Mutating a nanobody against a DUF2247 family protein

The target was a DUF2247 family protein from Saprospiraceae, possibly a single domain of it: MEAWEIDFEWLRIRHFLKDLMDQEKLPDLNNVLLLIGIRELGQAKEEWTKEEKRDLMNVAVCTLLEMEGYYQFHALDEEGWPHFEQLKPFDIKGVKDQEEWLKHKVIHYFKAKVFEDEVSVE

The starting binder was a nanobody, numbered sequentially along its chain like the target: EVQLVESGGGLVQAGGSLRLSCAASGSTSNIGKMGWYRQAPGKQRVVVASITRSGKTAYSNSVKGRFTISRDNAKNTVYLQMNSLKPEDTAVYYCWLLSRFLFSYWGQGTQVTVSS

Predicted starting complex, target first:
Amino acid sequence: MEAWEIDFEWLRIRHFLKDLMDQEKLPDLNNVLLLIGIRELGQAKEEWTKEEKRDLMNVAVCTLLEMEGYYQFHALDEEGWPHFEQLKPFDIKGVKDQEEWLKHKVIHYFKAKVFEDEVSVE
Amino acid sequence: EVQLVESGGGLVQAGGSLRLSCAASGSTSNIGKMGWYRQAPGKQRVVVASITRSGKTAYSNSVKGRFTISRDNAKNTVYLQMNSLKPEDTAVYYCWLLSRFLFSYWGQGTQVTVSS
């Protein structure tokens, strides 16, 4: 996927989410990752602690890495939080453009897992 | 948990009109997008129309200009006004809801039959 295609698809996801949430501002990458984490957790709360938000962000990143084969879902803990097992090494700090990489994986996530229920007009 | 109940289906002659309703109940504070899908005999379920909480609509090309989607947020209800009905509109129509947390919910479906 070319860089201009990533920017285009990323903007489409942000508008989709803004409209879904009926909000004034387009969500940034961290907001989108947080939402992915909540979706994968399967629990909705009015408020999340700072530590819980970091854990949700981690769930999101592990989910994206699982799609790429670096991690695999292992089990839910007693509180229903997913835990992942590393299958092969990956260092996100070694990625030259981490934000663009994450946007690309988020686009794949939405196409594979979210838009699956919203089939395109035929 | 959200439950969806459709109503308003039935038999109508070509050129006629029907209005479908779908009421959401249960945990309704996180309702985001609502819409309608349909499944004709022997075919896949496809989108007909959708509407956001703010009222932004989208329609499949086959129904543009004939169908109108609307919603009443106070009643957590979505409506589909179907005008100029054709035999090819015959299908089971399913209410659909996407929560703010990206959870999908489906109704049981209501039959719409358009005779020539």

None of these binders was made or assayed, so all structures and effects on binding are predictions.

Trial 1 combined L98R, S99F and S104N in the binder's CDR3, and computed binding went down. Leu98 had rested against the target's Phe16 and Leu20, Ser99 had grazed Leu20, and Ser104 had formed a hydrogen bond with the target's Asp117. The variant could not be placed reliably. A charged arginine is a plausible misfit on a hydrophobic patch, but no single mutation could be blamed.

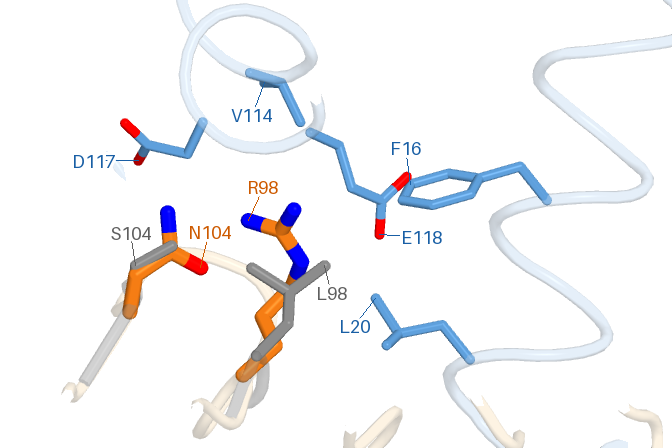
L98R and S104N on the earlier pose near target Phe16, Leu20 and Asp117, with old side chains gray, new ones orange and target residues blue. Each close-up shows one of several predicted models, with close polar atoms joined by dashes; a bond that most other predictions lack is treated as absent in the text.

Trial 2, with K56D, L102A and S104T, weakened the modelled interaction and left the pose uncertain. In CDR2, Lys56 had made a salt bridge with the target's Asp19, which an aspartate would tend to repel. In CDR3, Leu102 had nestled among the target's Phe16, Leu35, Arg39, Phe110 and Val114, a space alanine would fill poorly. Either change, or disturbing the hydrogen bond from Ser104, might have contributed.

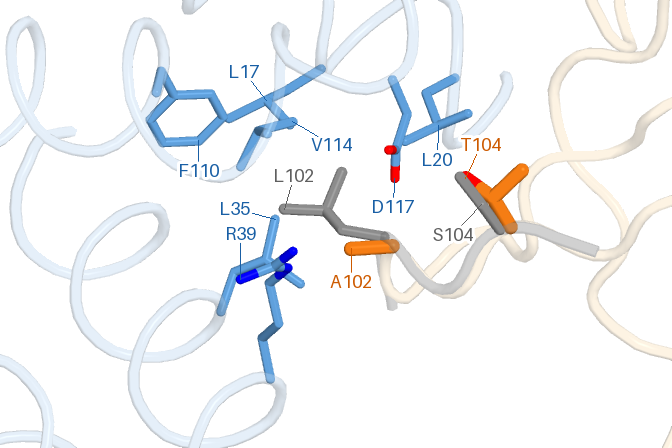
L102A and S104T overlaid on the earlier pose, with target Leu35, Arg39, Phe110, Val114 and Asp117.

Trial 3 made S99L alone and was predicted to destabilize the complex. The serine had only brushed the target's Leu20, and the variant had no dependable pose, so contacts did not explain the loss. The loop may need a small residue here to keep its shape.

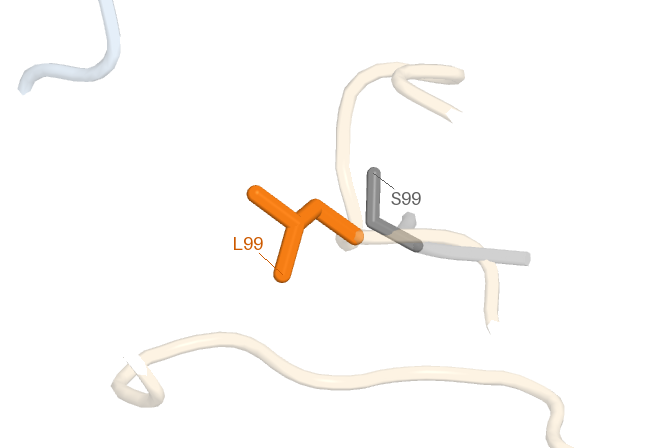
S99L, with no target residue close enough to be drawn.

In trial 4, S104R strengthened the modelled interaction. Where serine had offered a hydrogen bond to the target's Asp117, arginine lay against that residue, formed a salt bridge with it and reached the backbone of Val114 with a hydrogen bond. A long, positive side chain seemed to suit this acidic stretch. The binder's Val47 also gained contact with the target's Glu118, and its Phe103 with Ile38 and Gln43. This variant became the running best.

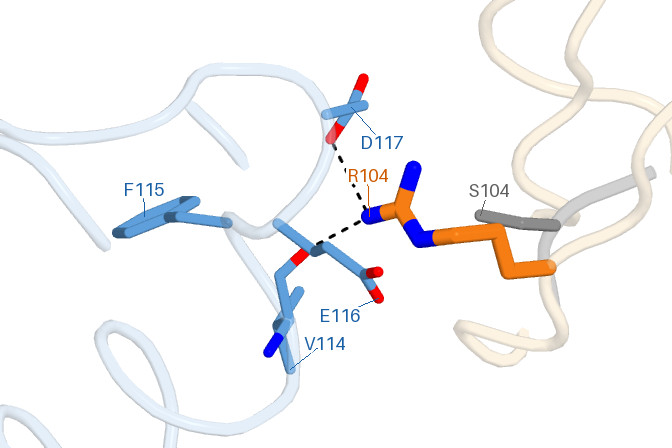
S104R beside target Val114, Phe115, Glu116 and Asp117.

Trial 5 introduced F101D in CDR3, and computed binding stayed about level. Phenylalanine had leaned on the target's Ile38 and Ala44, whereas aspartate kept only Ile38. The aromatic ring apparently added little that a small charged group could not make up for. The running best kept Phe101.

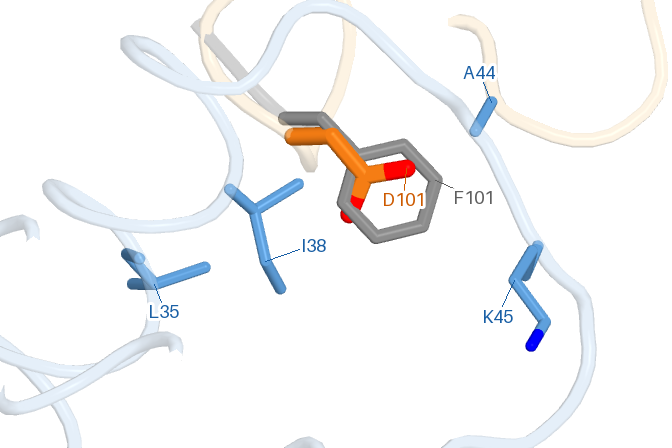
F101D near target Leu35, Ile38, Ala44 and Lys45.

With G32L, S54V and L102Y in trial 6, computed binding fell sharply and no convincing pose emerged. Gly32 in CDR1 and Ser54 in CDR2 had been at the fringe of the interface, near the target's Leu20 and Asp22 respectively. Leu102 had fitted against the target's Leu35, Arg39, Phe110 and Val114, with a backbone hydrogen bond to Arg39. Tyrosine may have been too bulky there, though the other mutations also added bulk.

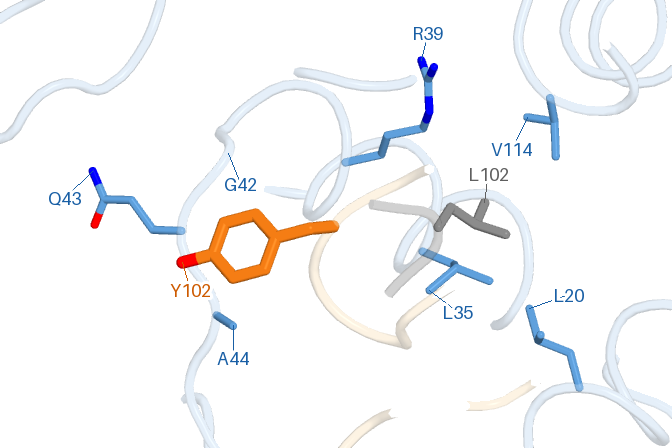
L102Y superposed on the earlier pose, among target Leu20, Leu35, Arg39 and Val114.

Trial 7 made K33I in CDR1 and left the modelled interaction essentially unchanged. Lysine's salt bridge with the target's Glu118 gave way to isoleucine packing on Phe16 and Leu20. The binder's Leu102 picked up the target's Leu20, while its Phe103 lost Ile38. This looked like an even trade of a charge pair for hydrophobic contact, and the mutation was not kept.

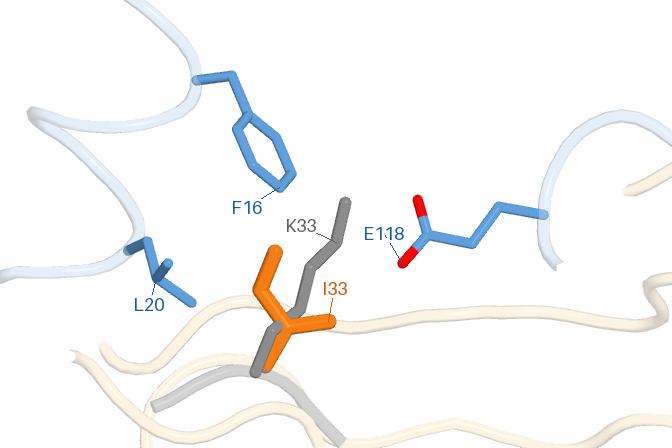
K33I with target Phe16, Leu20 and Glu118.

Trial 8 brought together L98I, F101K and L102G, which were predicted to destabilize the complex severely. The original residues had covered the target's Phe16 and Leu20, Ile38 and Ala44, and the pocket around Phe110, respectively. No trustworthy pose remained. Glycine would empty that pocket and loosen the loop, making it a reasonable suspect, but its effect was not isolated.

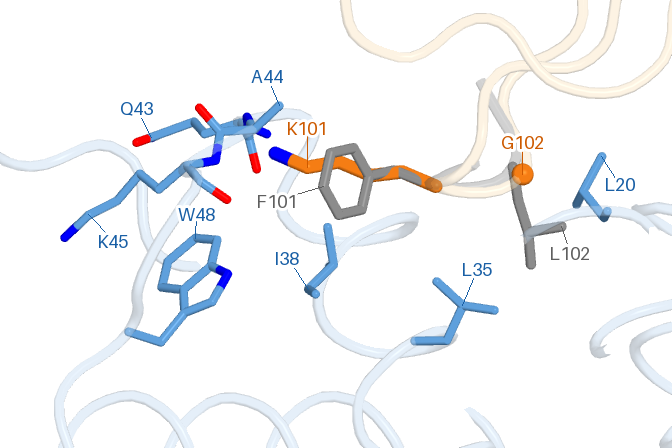
L102G and F101K laid onto the earlier pose, near target Leu20, Leu35, Ile38 and Ala44.

In trial 9, K33I, S99F and R104V made the modelled interaction much weaker, with no reliable placement. Isoleucine and valine could not reproduce the salt bridges from Lys33 to the target's Glu118 and from Arg104 to Asp117. Since K33I alone had been neutral, suspicion fell more on the loss of the arginine or on enlarging Ser99, which had only skimmed the target's Leu20.

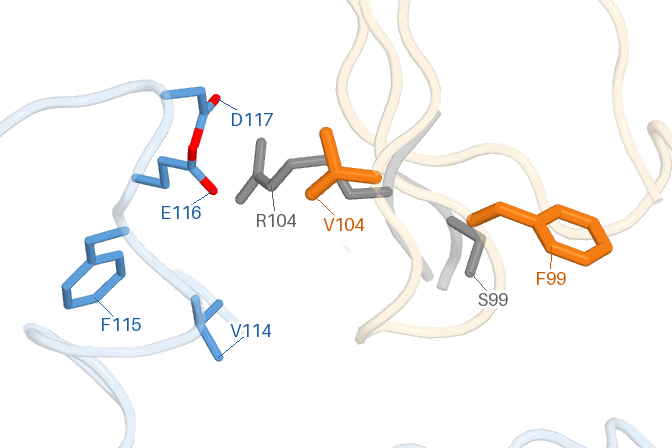
R104V and S99F on the earlier pose, with target Val114 through Asp117.

Trial 10 tested S99H, and computed binding dropped. Again, the serine's faint contact with the target's Leu20 explained little, and the new pose was uncertain. Both a hydrophobic and a polar replacement had now cost predicted binding, which suggested that size or loop geometry mattered more here than polarity.

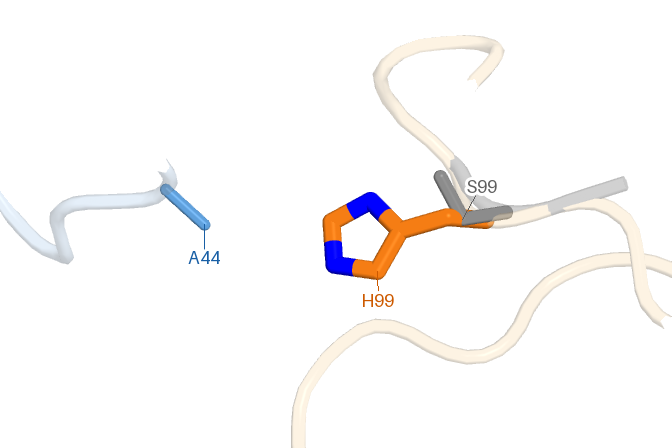
S99H with target Ala44.

Trial 11 combined K33P, S54T and L102T and was predicted to destabilize the complex greatly. The variant lacked a credible pose. Proline removed the charge that had paired with the target's Glu118 and may have distorted CDR1, while threonine was a shorter, more polar filler for the pocket around Phe110 and Val114. Ser54 had been only marginally in touch with the target's Asp22. The effects could not be separated.

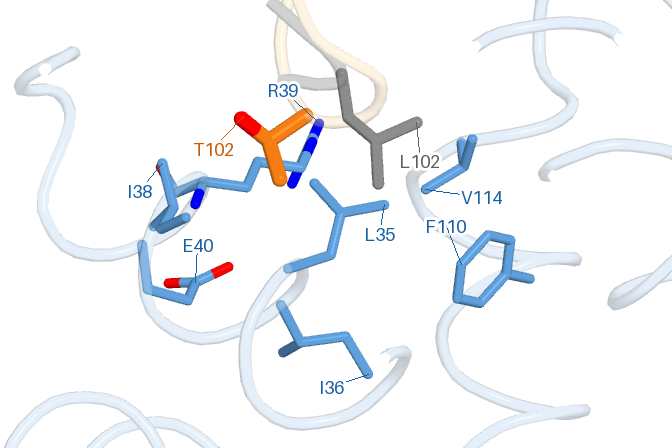
L102T overlaid on the earlier pose, among target Leu35, Arg39, Phe110 and Val114.

With L98I, F101D and R104S in trial 12, computed binding went up. Ile98 kept the target's Phe16 but not Leu20, Asp101 left Ile38 and Ala44 and just reached Arg39, and the restored Ser104 only grazed Val114, giving up arginine's bonds. The binder's Lys33 and Val47 lost the target's Glu118, and its Leu102 lost Leu35, while its Ser54 gained a hydrogen bond to Asp22.

These contacts, mostly losses, did not readily explain the gain. The binder may have settled a little differently, relying less on the target's acidic tail. All three mutations entered the running best, showing that a residue helpful in one setting, like Arg104, could be dispensable in another.

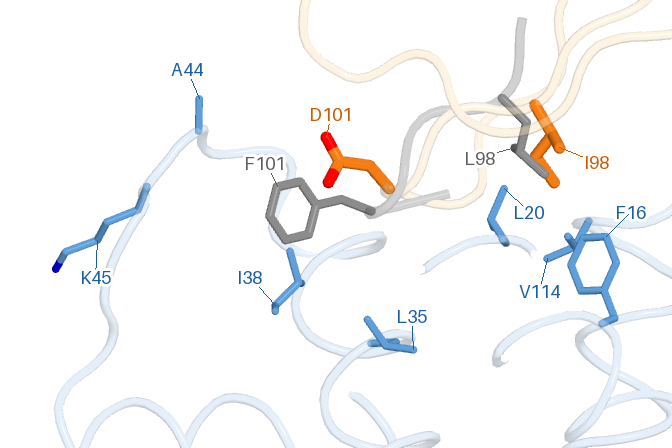
F101D and L98I near target Phe16, Leu20, Ile38 and Ala44.

Trial 13 returned to K33I, and the modelled interaction grew stronger. In this running best, Lys33 had no salt bridge and lay only loosely by the target's Phe16 and Leu20. Isoleucine packed against both and against Asp19. Unlike in trial 7, there was no charge pair to sacrifice, which probably let the hydrophobic contact count as a net gain. The mutation was carried forward.

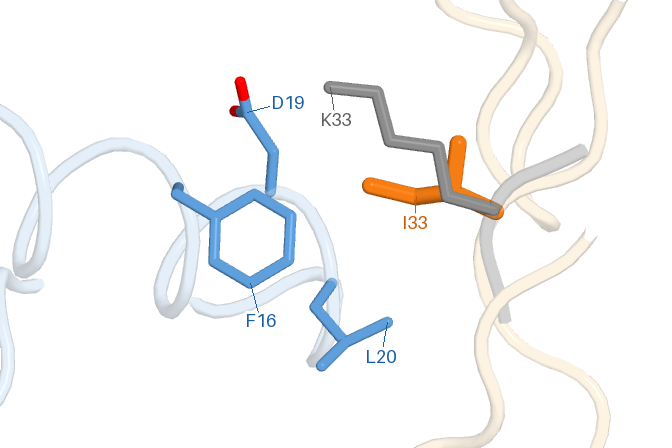
K33I against target Phe16, Asp19 and Leu20.

Trial 14 made S54D, D101T and S104A, and computed binding went down steeply, leaving no settled pose. Ser54 had been hydrogen bonded to the target's Asp22, so aspartate would put like charges side by side. Asp101 and Ser104 had only lightly touched the target's Arg39 and Val114, but their replacement could also have mattered.

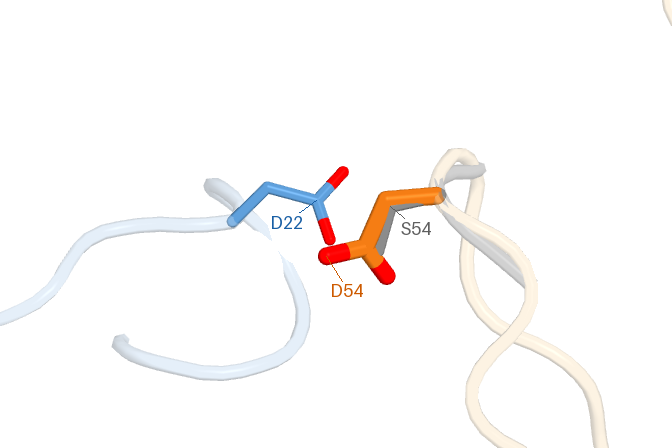
S54D superposed on the earlier pose beside target Asp22.

In trial 15, T52Q, S54D and D101W greatly weakened the modelled interaction. Thr52 in CDR2 had sat at the edge of the target's Asp19 and Asp22, and Asp101 at the edge of Arg39. With the pose again doubtful, new contacts could not be read. Repulsion between Asp54 and the target's Asp22 fitted both this trial and the previous one, although both also removed Asp101.

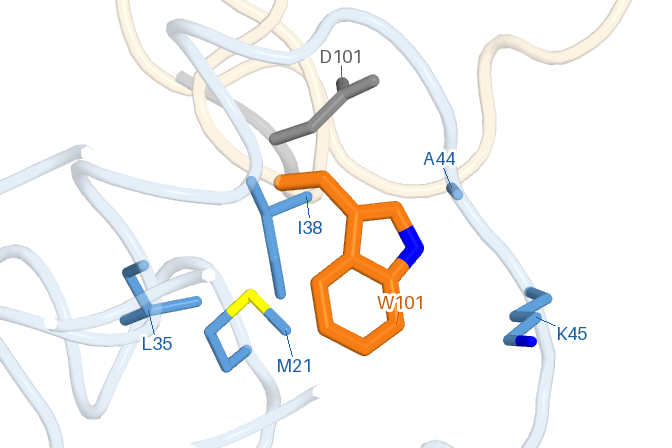
D101W near target Met21, Leu35, Ile38 and Ala44.

Trial 16 made the CDR3 mutation R100L, which was predicted to destabilize the complex markedly. Arginine had lain along the target's Leu20 and Met21, hydrogen bonded to the Leu20 backbone and formed a salt bridge with Asp22. Leucine could supply neither polar interaction. The binder adopted a different pose, with Leu100 against the target's Met57 and Asn58, suggesting that the arginine had helped hold it at its site.

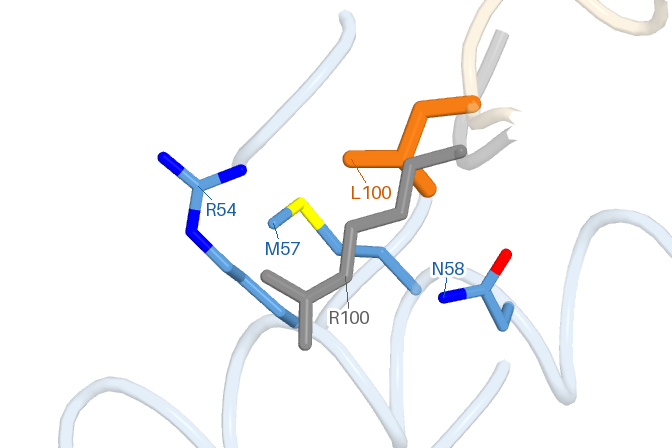
R100L with the old binder laid onto the new pose, near target Arg54, Met57 and Asn58.

With D101V in trial 17, computed binding fell a long way and the variant could not be positioned with confidence. Aspartate's slight contact with the target's Arg39 hardly accounted for this. Nor did hydrophobicity alone, since phenylalanine had served in earlier designs. Valine, branched next to the backbone, may have suited the loop's shape poorly, or the negative charge may have become useful in this setting.

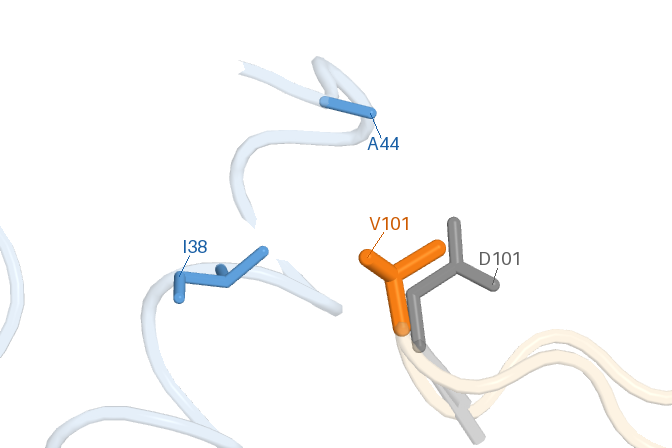
D101V with target Ile38 and Ala44.

Trial 18 changed CDR2 with S50T, R53K and A58F and was predicted to stabilize the complex. Positions 50 and 58 had no consistent contact with the target before or after, and Lys53, like the arginine it replaced, only brushed the target's Asp22. Direct contacts therefore gave no explanation, though better support for the loop was possible. The three mutations joined the running best together.

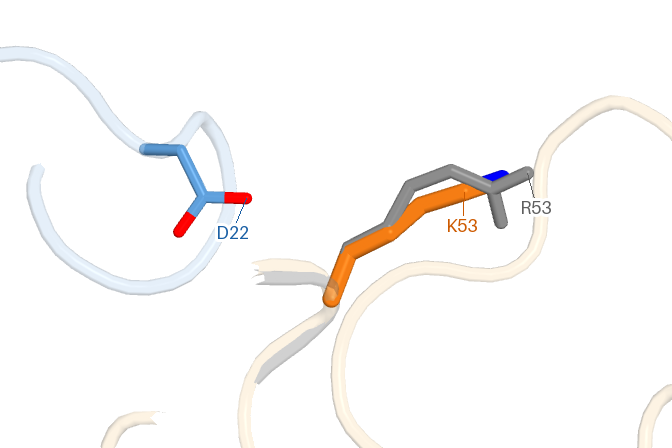
R53K beside target Asp22.

Trial 19 made F103G in CDR3, and the modelled interaction became far weaker, with no dependable pose. The phenylalanine had packed against the target's Arg39, whose long side chain and flat, charged tip make a good partner for an aromatic ring. Glycine removed that surface and probably made the loop floppier beside Leu102.

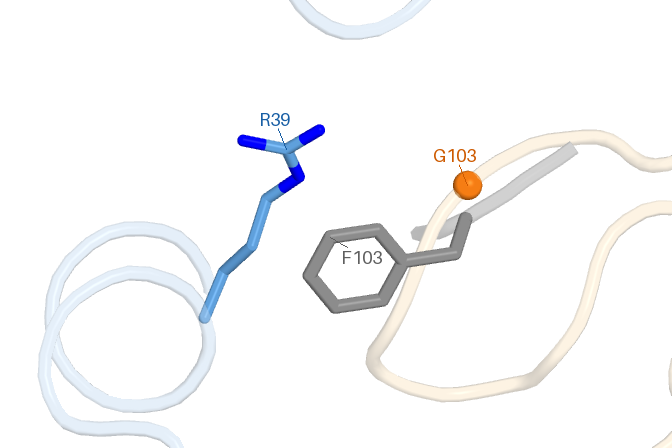
F103G laid onto the earlier pose next to target Arg39.

The best design overall came from trial 18 and carried K33I, S50T, R53K, A58F, L98I and F101D. Its computed binding was far above that of the start, and its interface was predicted with confidence.

Its sequence was: EVQLVESGGGLVQAGGSLRLSCAASGSTSNIGIMGWYRQAPGKQRVVVATITKSGKTFYSNSVKGRFTISRDNAKNTVYLQMNSLKPEDTAVYYCWLISRDLFSYWGQGTQVTVSS

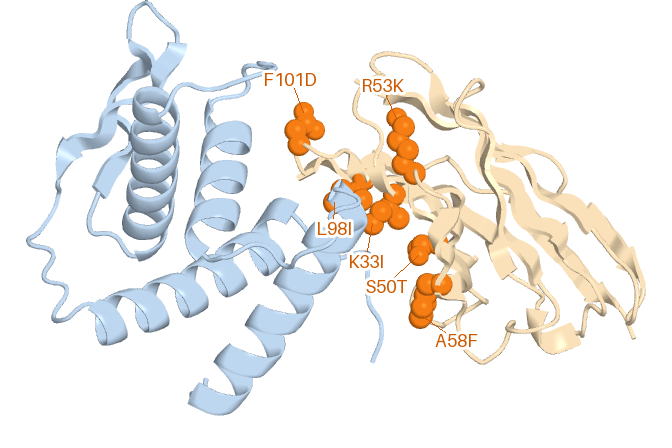
The final complex, with the target pale blue, the binder pale orange and side chains that differ from the start as orange spheres.

The predictions favored a binder that covered the target's hydrophobic surface and met the neighboring acids with positive or hydrogen-bonding groups. Ile33 and Ile98 supplied aliphatic packing on the target's Phe16, with Ile33 extending to Leu20. Leu102 sat against the target's Arg39, Phe110 and Val114, and the aromatic Phe103 against Arg39. Arg100 and Ser54 engaged the target's Asp22, while Lys56 paired with Asp19, despite the like charge of Lys18 nearby, and Thr52 packed there too. The framework's Tyr37 and Trp106 rested on the target's Val119.

The clearest things to avoid, judged from single mutations, were a larger residue at binder position 99, valine in place of Asp101, and loss of the Arg100 or Phe103 side chain. The predictions also disfavored replacing Leu102 or putting acids at positions 54 and 56, opposite the target's aspartates, although that evidence came only from combined mutations.